# Stepwise mutation of a minibinder against a Chengkuizengella protein

The target was the DNA starvation/stationary phase protection protein from Chengkuizengella.

Target sequence: MTDLRNGLNQLLANLNVMYTKLHNYHWFVTGEHFFELHKASEELYGEVATYIDEVAEKMLACKMVPAATMKEYLQLASIEEAKNGLSAGEMVQSVSNDLTKLIDDLKIGIELADQEKHICISNLLQDILCDFEMELWKLSAYSQKSI

Starting binder sequence: GKTKEEIYAEIYELLKELAKTDSFAARLYEKLQTNKSFGPVVIMRVFLRRFADKDPRAAKLLEEFEAMQ

Predicted starting complex, target first:
């Protein structure tokens, strides 16, 4: 229980940092691919917002208290906040790196949830994993054209 | 009996060995060196529990690991 709670709170923290980072990129991206990156960042932070809520609510349903302040999120997160002055290509690489880290953590979290017999949490994490793998594929395809 | 440090060393060596042929073990081995999130103790527990049914050495180390509580 403590191991799973701690892992879920770091995931929640990372999702919240990524949510804010994606807004930063959504607002500040420039260049020849503006319209597609502006749209793609918005679609992704919409999905992330959904997952933030679902992770926190499943934690509560299982009597685990979610971290729920920005201070907690910044202390727990392994993902760095957005940096200013990034090119569009650097923004895409930043998100790709974050997704790679989250995918690795999700795979471990799924095993941990399974070992602790939290079937509904495991199912949620699998849904997030599959979604992030698809997003990483899309960003990789973009990078072959833009970087 | 064995010390905590001896048990952790044996877990590390078994994980390193199994990482050569199992992709999930390889992921755990790589993650063992990262900060935060899943600290070393959690990684070792997840590893031992995952492989206890597959490798008698993992099953024995799991018993020893849990007994350190």
């Amino acid at each position: 229980m403590t191991d799973l709670r701690n892992g879920l709170n770091q995931l929640l923290a990372n999702l919240n940092v990524m949510y804010t980072k994606l807004h930063n990129y959504h607002w500040f991206v420039t260049g020849e691919h503006f319209f597609e990156l502006h749209k793609a960042s918005e679609e992704l932070y919409g999905e992330v917002a959904t997952y933030i809520d679902e992770v926190a609510e499943k934690m509560l349903a299982c009597k685990m208290v979610p971290a729920a302040t920005m201070k907690e999120y910044l202390q727990l997160a392994s993902i760095e906040e957005a940096k200013n002055g990034l090119s569009a290509g650097e923004m895409v690489q930043s998100v790709s790196n974050d997704l790679t880290k989250l995918i690795d953590d999700l795979k471990i979290g799924i095993e941990l949830a399974d070992q602790e017999k939290h079937i509904c949490i495991s199912n949620l994490l699998q849904d997030i994993l599959c979604d992030f793998e698809m997003e990483l594929w899309k960003l990789s395809a973009y990078s072959q054209k833009s970087i | 009996g064995k010390t905590k440090e001896e048990i952790y060393a044996e877990i590390y060596e078994l994980l390193k060995e199994l990482a050569k042929t199992d992709s999930f073990a390889a992921r755990l081995y790589e993650k063992l060196q990262t900060n935060k999130s899943f600290g070393p103790v959690v990684i070792m527990r997840v590893f031992l529990r995952r492989f206890a049914d597959k490798d008698p050495r993992a099953a024995k180390l799991l018993e020893e690991f849990e007994a350190m509580q």

All structures and effects on binding were computed rather than measured, with each outcome reflecting how a predicted interface was rated.

## 1. Met68Val

Met68, in binder helix 4, had no lasting contact with the target. With valine there, the ranking was essentially unchanged, and the starting sequence remained the working design. Val68 was equally uninvolved, which probably explains the result.

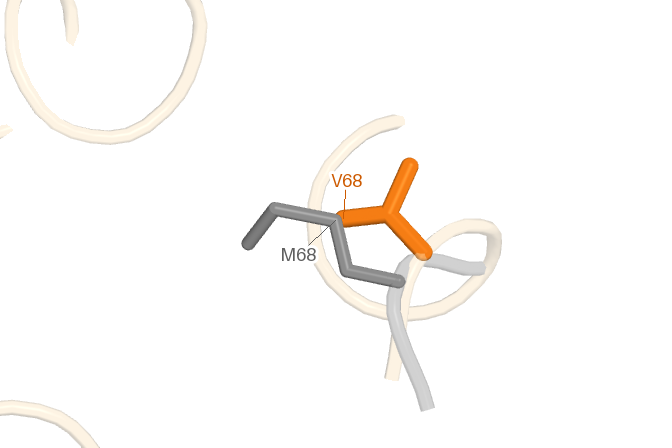
Met68Val, with the old side chain in gray and the new in orange; target residues, otherwise blue, are too distant to appear. Only one of the repeated predictions is pictured each time, with dashes for its possible hydrogen bonds; a bond that most other predictions lack is treated as absent in the text.

## 2. Lys31Asn, Lys36Arg and Ala59Lys

Binder Lys31 formed a salt bridge with target Asp105 and lay against Ile108. Lys36 grazed target Gln10, Gln75 and Ala77, while Ala59 was outside the interface. The variant ranked far higher and became the working design.

Asn31 hydrogen-bonded to target Asp105 and still met Ile108, Arg36 grazed only target Gln10, and Lys59 made no steady contact. Binder Ser37 lost its hydrogen bond to Gln10. A short amide may suit position 31, but these contacts do not readily explain so large a gain.

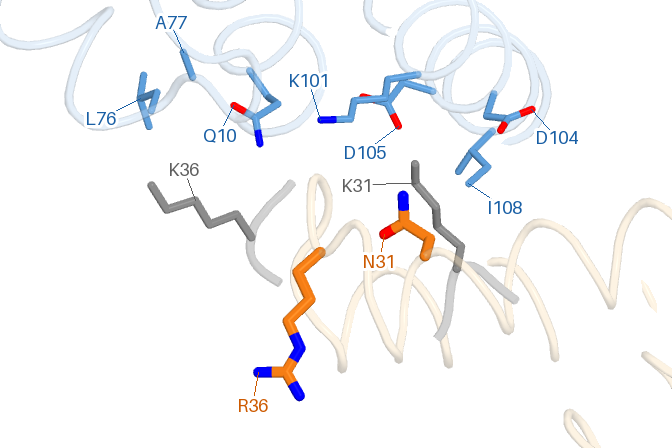
Lys31Asn and Lys36Arg, with target residues including Gln10, Asp105 and Ile108.

## 3. Met68Val

This mutation was repeated on the new working design, where Met68 still lay outside the interface. The ranking held about level, so methionine stayed. Valine again formed no lasting target contact.

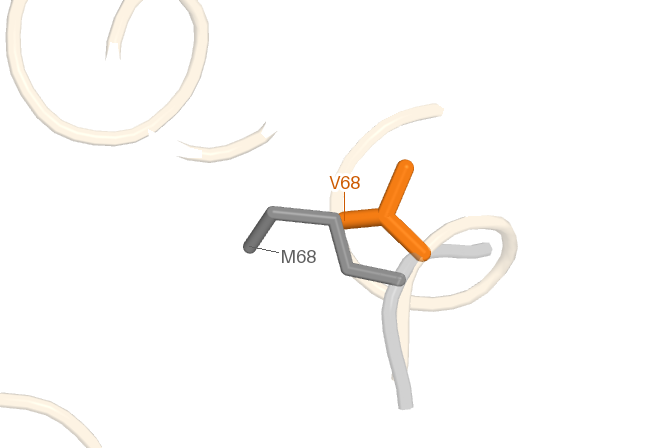
Met68Val, with no target residue near enough to draw.

## 4. Ser23Glu, Gln33Glu and Asn35Gln

Of these helix 2 residues, only Asn35 engaged the target, through a hydrogen bond to its Asp105. The combination ranked higher, and all three mutations were carried forward. Gln35 exchanged that bond for a glancing contact with target Lys101, and neither glutamate made steady contact. The contacts left the improvement unexplained.

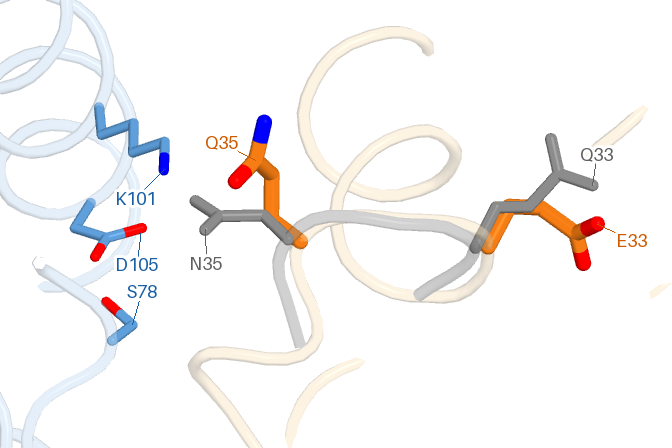
Asn35Gln and Gln33Glu, with target Ser78, Lys101 and Asp105.

## 5. Arg49Met

Arg49, in binder helix 3, rested against target Gln115. The methionine variant ranked lower and was dropped. Met49 reached the same glutamine, suggesting that arginine's polar tip or its positive charge, on this acidic target, contributed something beyond packing.

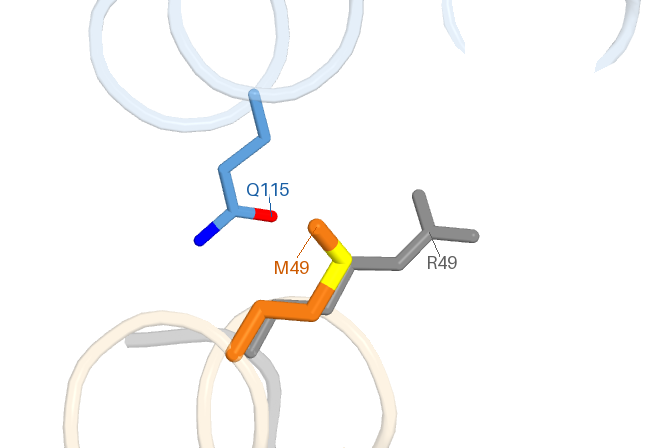
Arg49Met beside target Gln115.

## 6. Arg27Tyr

Arg27, in binder helix 2, lay across target Asp104, Lys107 and Ile108, forming a salt bridge with the aspartate while sitting near the lysine's like charge. Tyrosine ranked far lower and was not kept.

Tyr27 contacted target Asp104 and hydrogen-bonded to Lys107, but the salt bridge and Ile108 contact were gone. Binder Glu30 also came near the similarly charged Asp104. A rigid ring may have been unable to follow the surface as arginine's flexible chain did.

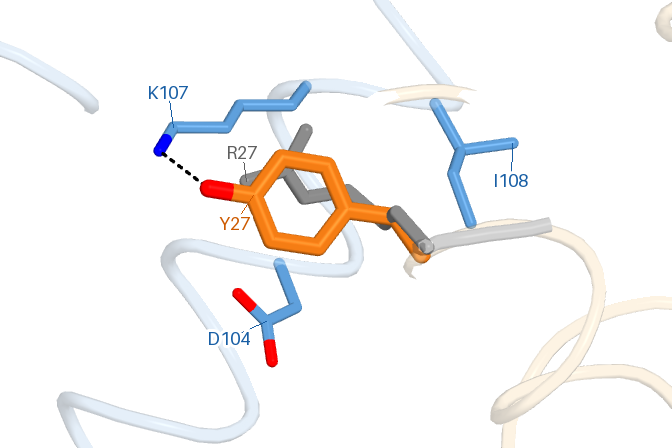
Arg27Tyr with target Asp104, Lys107 and Ile108.

## 7. Arg27Gln, Leu28Val and Val46His

Binder Arg27 and Leu28 both touched target Ile108. Val46 sat against target Glu111 and Leu112, with a backbone hydrogen bond to Gln115. This step ranked far lower and was discarded. The binder could not be placed reliably, perhaps because shorter side chains uncovered target Ile108 while histidine crowded the valine's site.

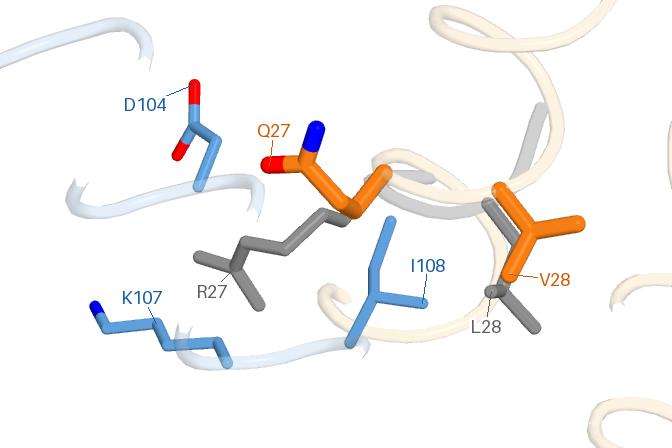
Arg27Gln and Leu28Val overlaid on the earlier pose, with target Asp104, Lys107 and Ile108.

## 8. Arg27Ser, Asn31Tyr and Phe38Asn

All three original residues contacted target Ile108, and Phe38, in a binder loop, also covered target Gly7 and Asp105. Ranking far lower, the variant left the working design unchanged. Its position on the target was uncertain. Glycine leaves room for a ring to lie close to a helix, so losing Phe38 was plausibly costly, although its effect was not isolated.

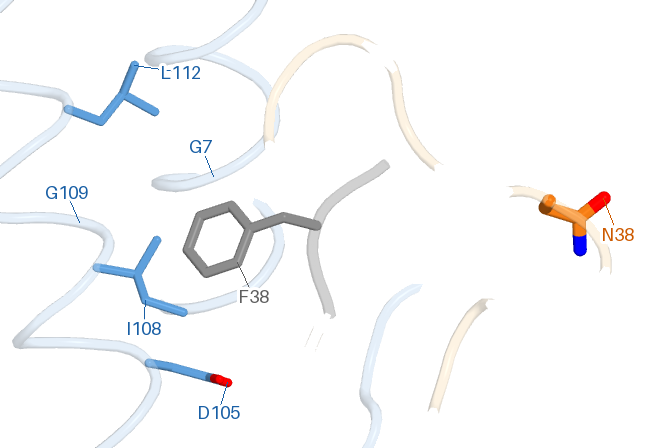
Phe38Asn superimposed on the earlier pose, near target Gly7, Asp105 and Ile108.

## 9. Gln35Ser, Phe38Arg and Arg45Lys

Binder Gln35 skimmed target Lys101, Phe38 occupied the patch by target Gly7 and Ile108, and Arg45 formed a salt bridge with target Asp3. The mutations together ranked far lower and were set aside. No dependable arrangement emerged. Lysine preserved the charge at position 45, so placing arginine in the phenylalanine's largely nonpolar site seems the likelier cause.

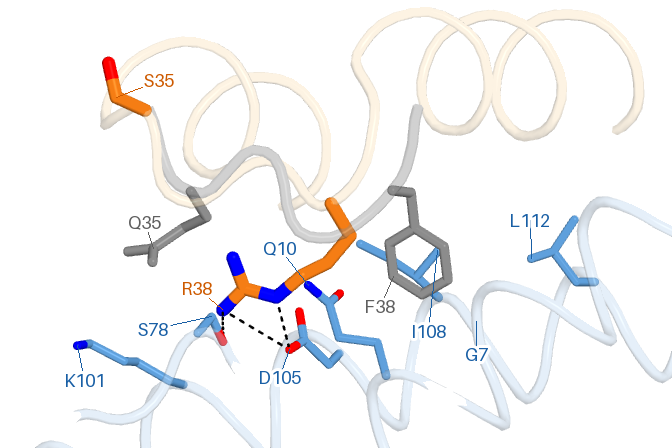
Phe38Arg and Gln35Ser, with target residues including Gly7, Lys101, Asp105 and Ile108.

## 10. Arg27Pro, Val42His and Ile43Tyr

Binder Arg27 and Ile43 met target Ile108 from different helices, and Val42 leaned on target Asp3. The result ranked far lower and was rejected. New contacts could not be assigned with confidence. Proline may have distorted helix 2, and the two rings may have been too bulky for the face of helix 3.

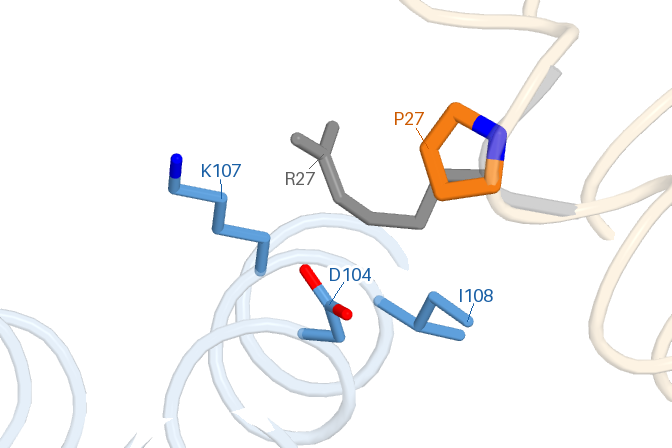
Arg27Pro laid over the earlier pose, with target Asp104, Lys107 and Ile108.

## 11. Ile43Ala

Binder Ile43 had target Ile108 as its partner. Trimming it to alanine was enough to rank the design far lower, so isoleucine stayed. The binder no longer had a well-defined placement, suggesting that the hydrophobic contact between the isoleucines anchored the interface and that a methyl group could not replace it.

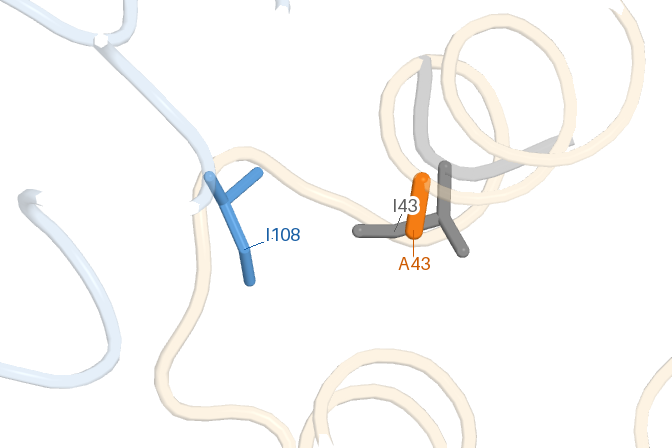
Ile43Ala beside target Ile108.

## 12. Arg27Leu, Gln35Gly and Met68Val

Arg27 held its salt bridge to target Asp104, Gln35 brushed target Lys101, and Met68 had no steady partner. The variant ranked roughly level with the working design and was not adopted.

Leu27 retained contact with target Asp104, Lys107 and Ile108, while Gly35 lost touch with the target. Binder Glu30 approached the like charge of target Asp104, and binder Ser37 gained a backbone hydrogen bond to target Gln10. The salt bridge appeared dispensable when the packing was preserved.

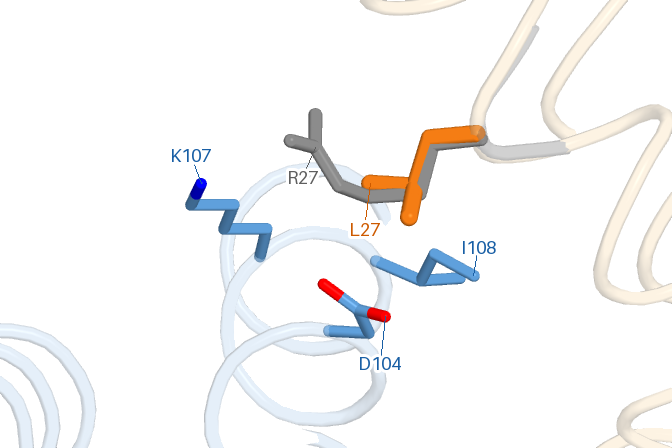
Arg27Leu with target Asp104, Lys107 and Ile108.

## 13. Asn31Glu, Phe38Leu and Val46Ile

Binder Asn31 and Phe38 bordered target Ile108, and Val46 adjoined target Glu111 and Leu112. These mutations ranked far lower, and none was retained. The predicted complex was too uncertain to interpret. Repulsion between Glu31 and target Asp105, loss of the aromatic ring and crowding at position 46 were all possible causes.

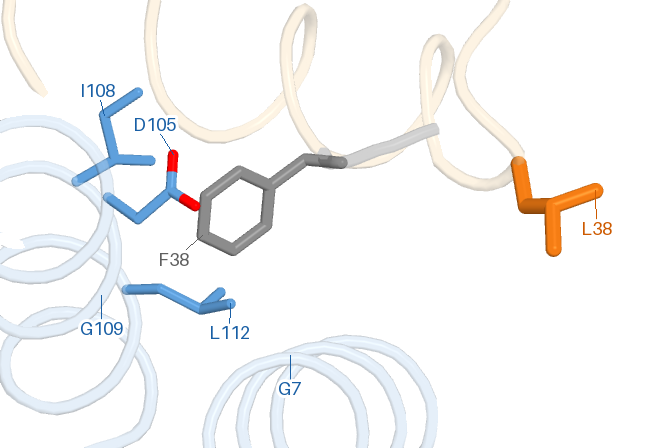
Phe38Leu mapped onto the earlier pose, near target Gly7, Asp105 and Ile108.

## 14. Leu28Ile, Gln35Ala and Phe38Tyr

Leu28 and Phe38 belonged to the binder's cluster around target Ile108, whereas Gln35 only just reached target Lys101. The design ranked far lower and was dropped.

Tyr38 kept the ring's contacts and added target Leu112, but Ile28 merely grazed target Ile108, and Ala35 lightly touched target Asp104 and Asp105. Binder Phe24 lost its contact with Ile108, and binder Arg27 lost both its packing and salt bridge with Asp104. Modest changes in shape may thus have shifted helix 2.

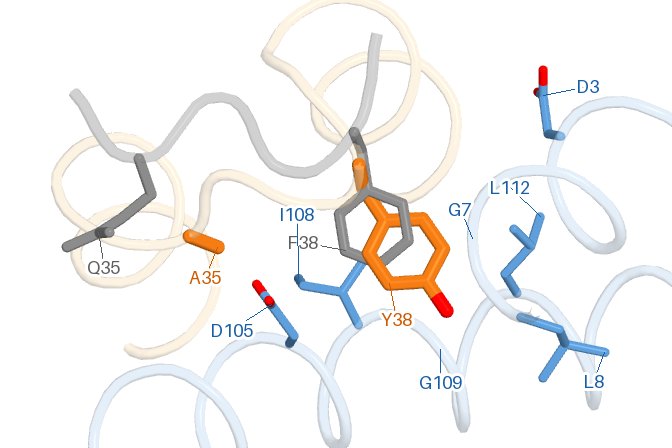
Phe38Tyr and Gln35Ala, with target residues including Gly7, Asp105, Ile108 and Leu112.

## 15. Arg27Leu

This step changed only Arg27, which spanned target Asp104, Lys107 and Ile108. Leucine ranked higher and entered the working design. It touched the same residues, giving up the salt bridge but also removing a positive charge beside target Lys107. Aliphatic packing without that repulsion probably accounted for the gain. The accompanying mutations in step 12 had apparently masked it, possibly because glycine destabilizes helices.

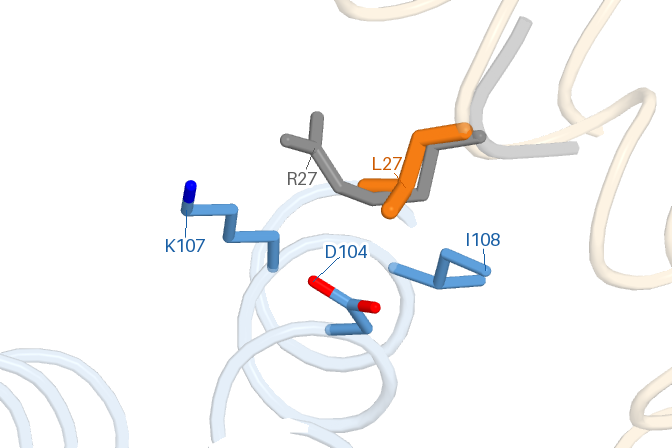
Arg27Leu alongside target Asp104, Lys107 and Ile108.

## 16. Phe24Ile, Val42Met and Val46Glu

Binder Phe24 covered target Ile108 and Glu111, Val42 met target Asp3, and Val46 sat by target Glu111 and Leu112. A far lower ranking ruled out the set. The binder found no reliable orientation. Glu46 would have brought a negative charge beside target Glu111, a plausible penalty, though the other mutations may have contributed.

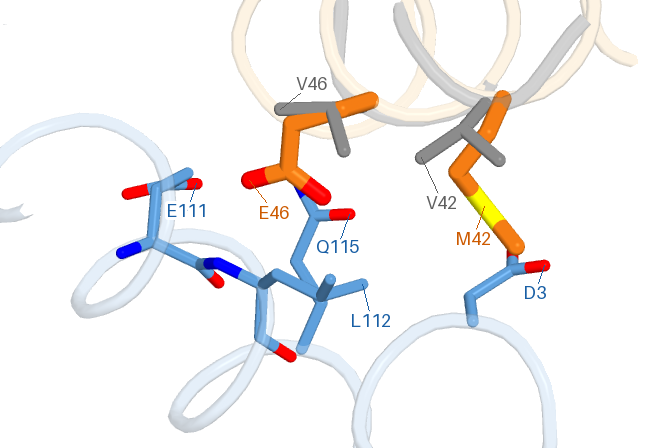
Val46Glu and Val42Met overlaid on the earlier pose, with target Asp3, Glu111, Leu112 and Gln115.

## 17. Phe24Val, Asn31Gln and Phe38Leu

Each of the replaced binder residues touched target Ile108. The variant ranked far lower, and the working design stood. Its docking was unresolved, but exchanging both rings for smaller side chains probably removed much of the nonpolar surface around that isoleucine.

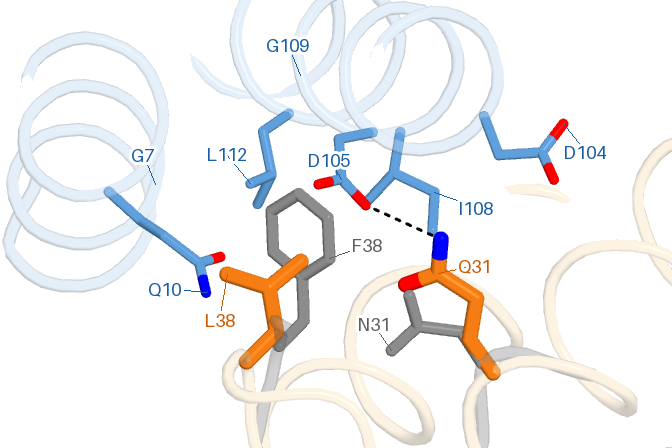
Phe38Leu and Asn31Gln, with target residues including Gly7, Asp105 and Ile108.

## 18. Leu27Val, Gln35Tyr and Val46Met

Leu27 lay across target Asp104, Lys107 and Ile108, Gln35 now rested on target Lys101, and Val46 contacted target Glu111, Leu112 and Gln115. This combination ranked far lower and was not kept.

Val27 no longer reached target Lys107, which instead touched binder Phe24 and formed a salt bridge with binder Glu23. Tyr35 and Met46 kept their predecessors' contacts, with Met46 adding target Ile108. The extra contacts may have reflected a poorer overall fit, with valine too short or methionine too long.

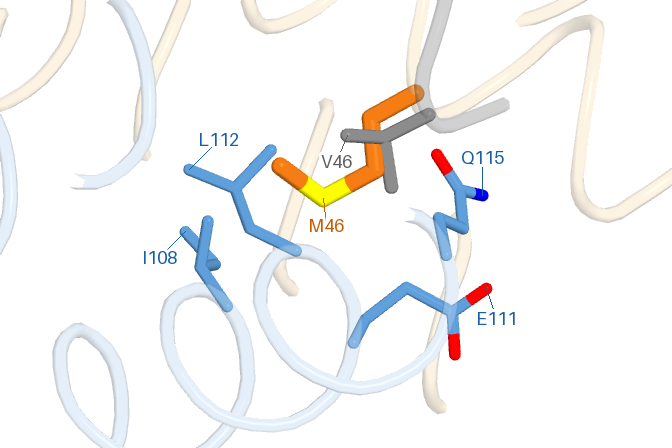
Val46Met with target Ile108, Glu111, Leu112 and Gln115.

## Final design and predicted preferences

The best design came from step 15 and ranked far higher than the start, with a confidently predicted interface. It carried Ser23Glu, Arg27Leu, Lys31Asn, Gln33Glu, Asn35Gln, Lys36Arg and Ala59Lys.

Final binder sequence: GKTKEEIYAEIYELLKELAKTDEFAALLYENLETQRSFGPVVIMRVFLRRFADKDPRAKKLLEEFEAMQ

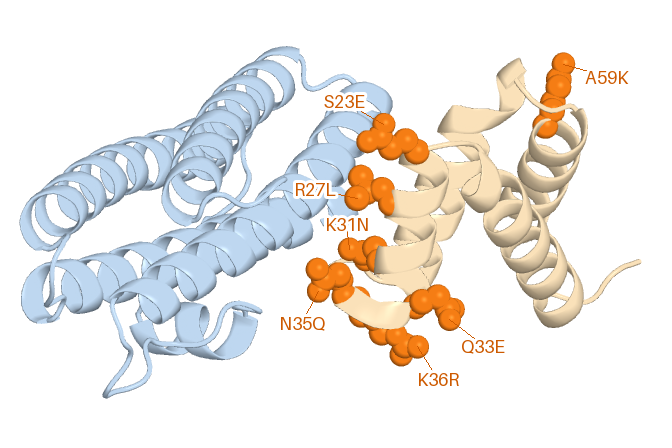
The final complex, with the target in pale blue, the binder in pale orange and side chains that differ from the start as orange spheres.

The predictions favored a closely fitted, mostly hydrophobic cluster around target Ile108, formed by binder Phe24, Leu27, Leu28, Asn31, Phe38 and Ile43. Single mutations supported isoleucine over alanine at 43, and leucine over arginine or tyrosine at 27. Support for phenylalanine at 24 and 38, leucine at 28, asparagine at 31 and compact valines at 42 and 46 came only from combined mutations.

At the rim, the preferred design paired binder Arg45 and Arg50 with target Asp3 and Glu111, and arginine outranked methionine at 49, beside target Gln115. The predictions argued against shrinking or reshaping the central hydrophobic side chains and, less directly, against charges at 38 or 46 and proline in helix 2. Overall, they favored preserving the fit around target Ile108 over simply adding hydrogen bonds or salt bridges.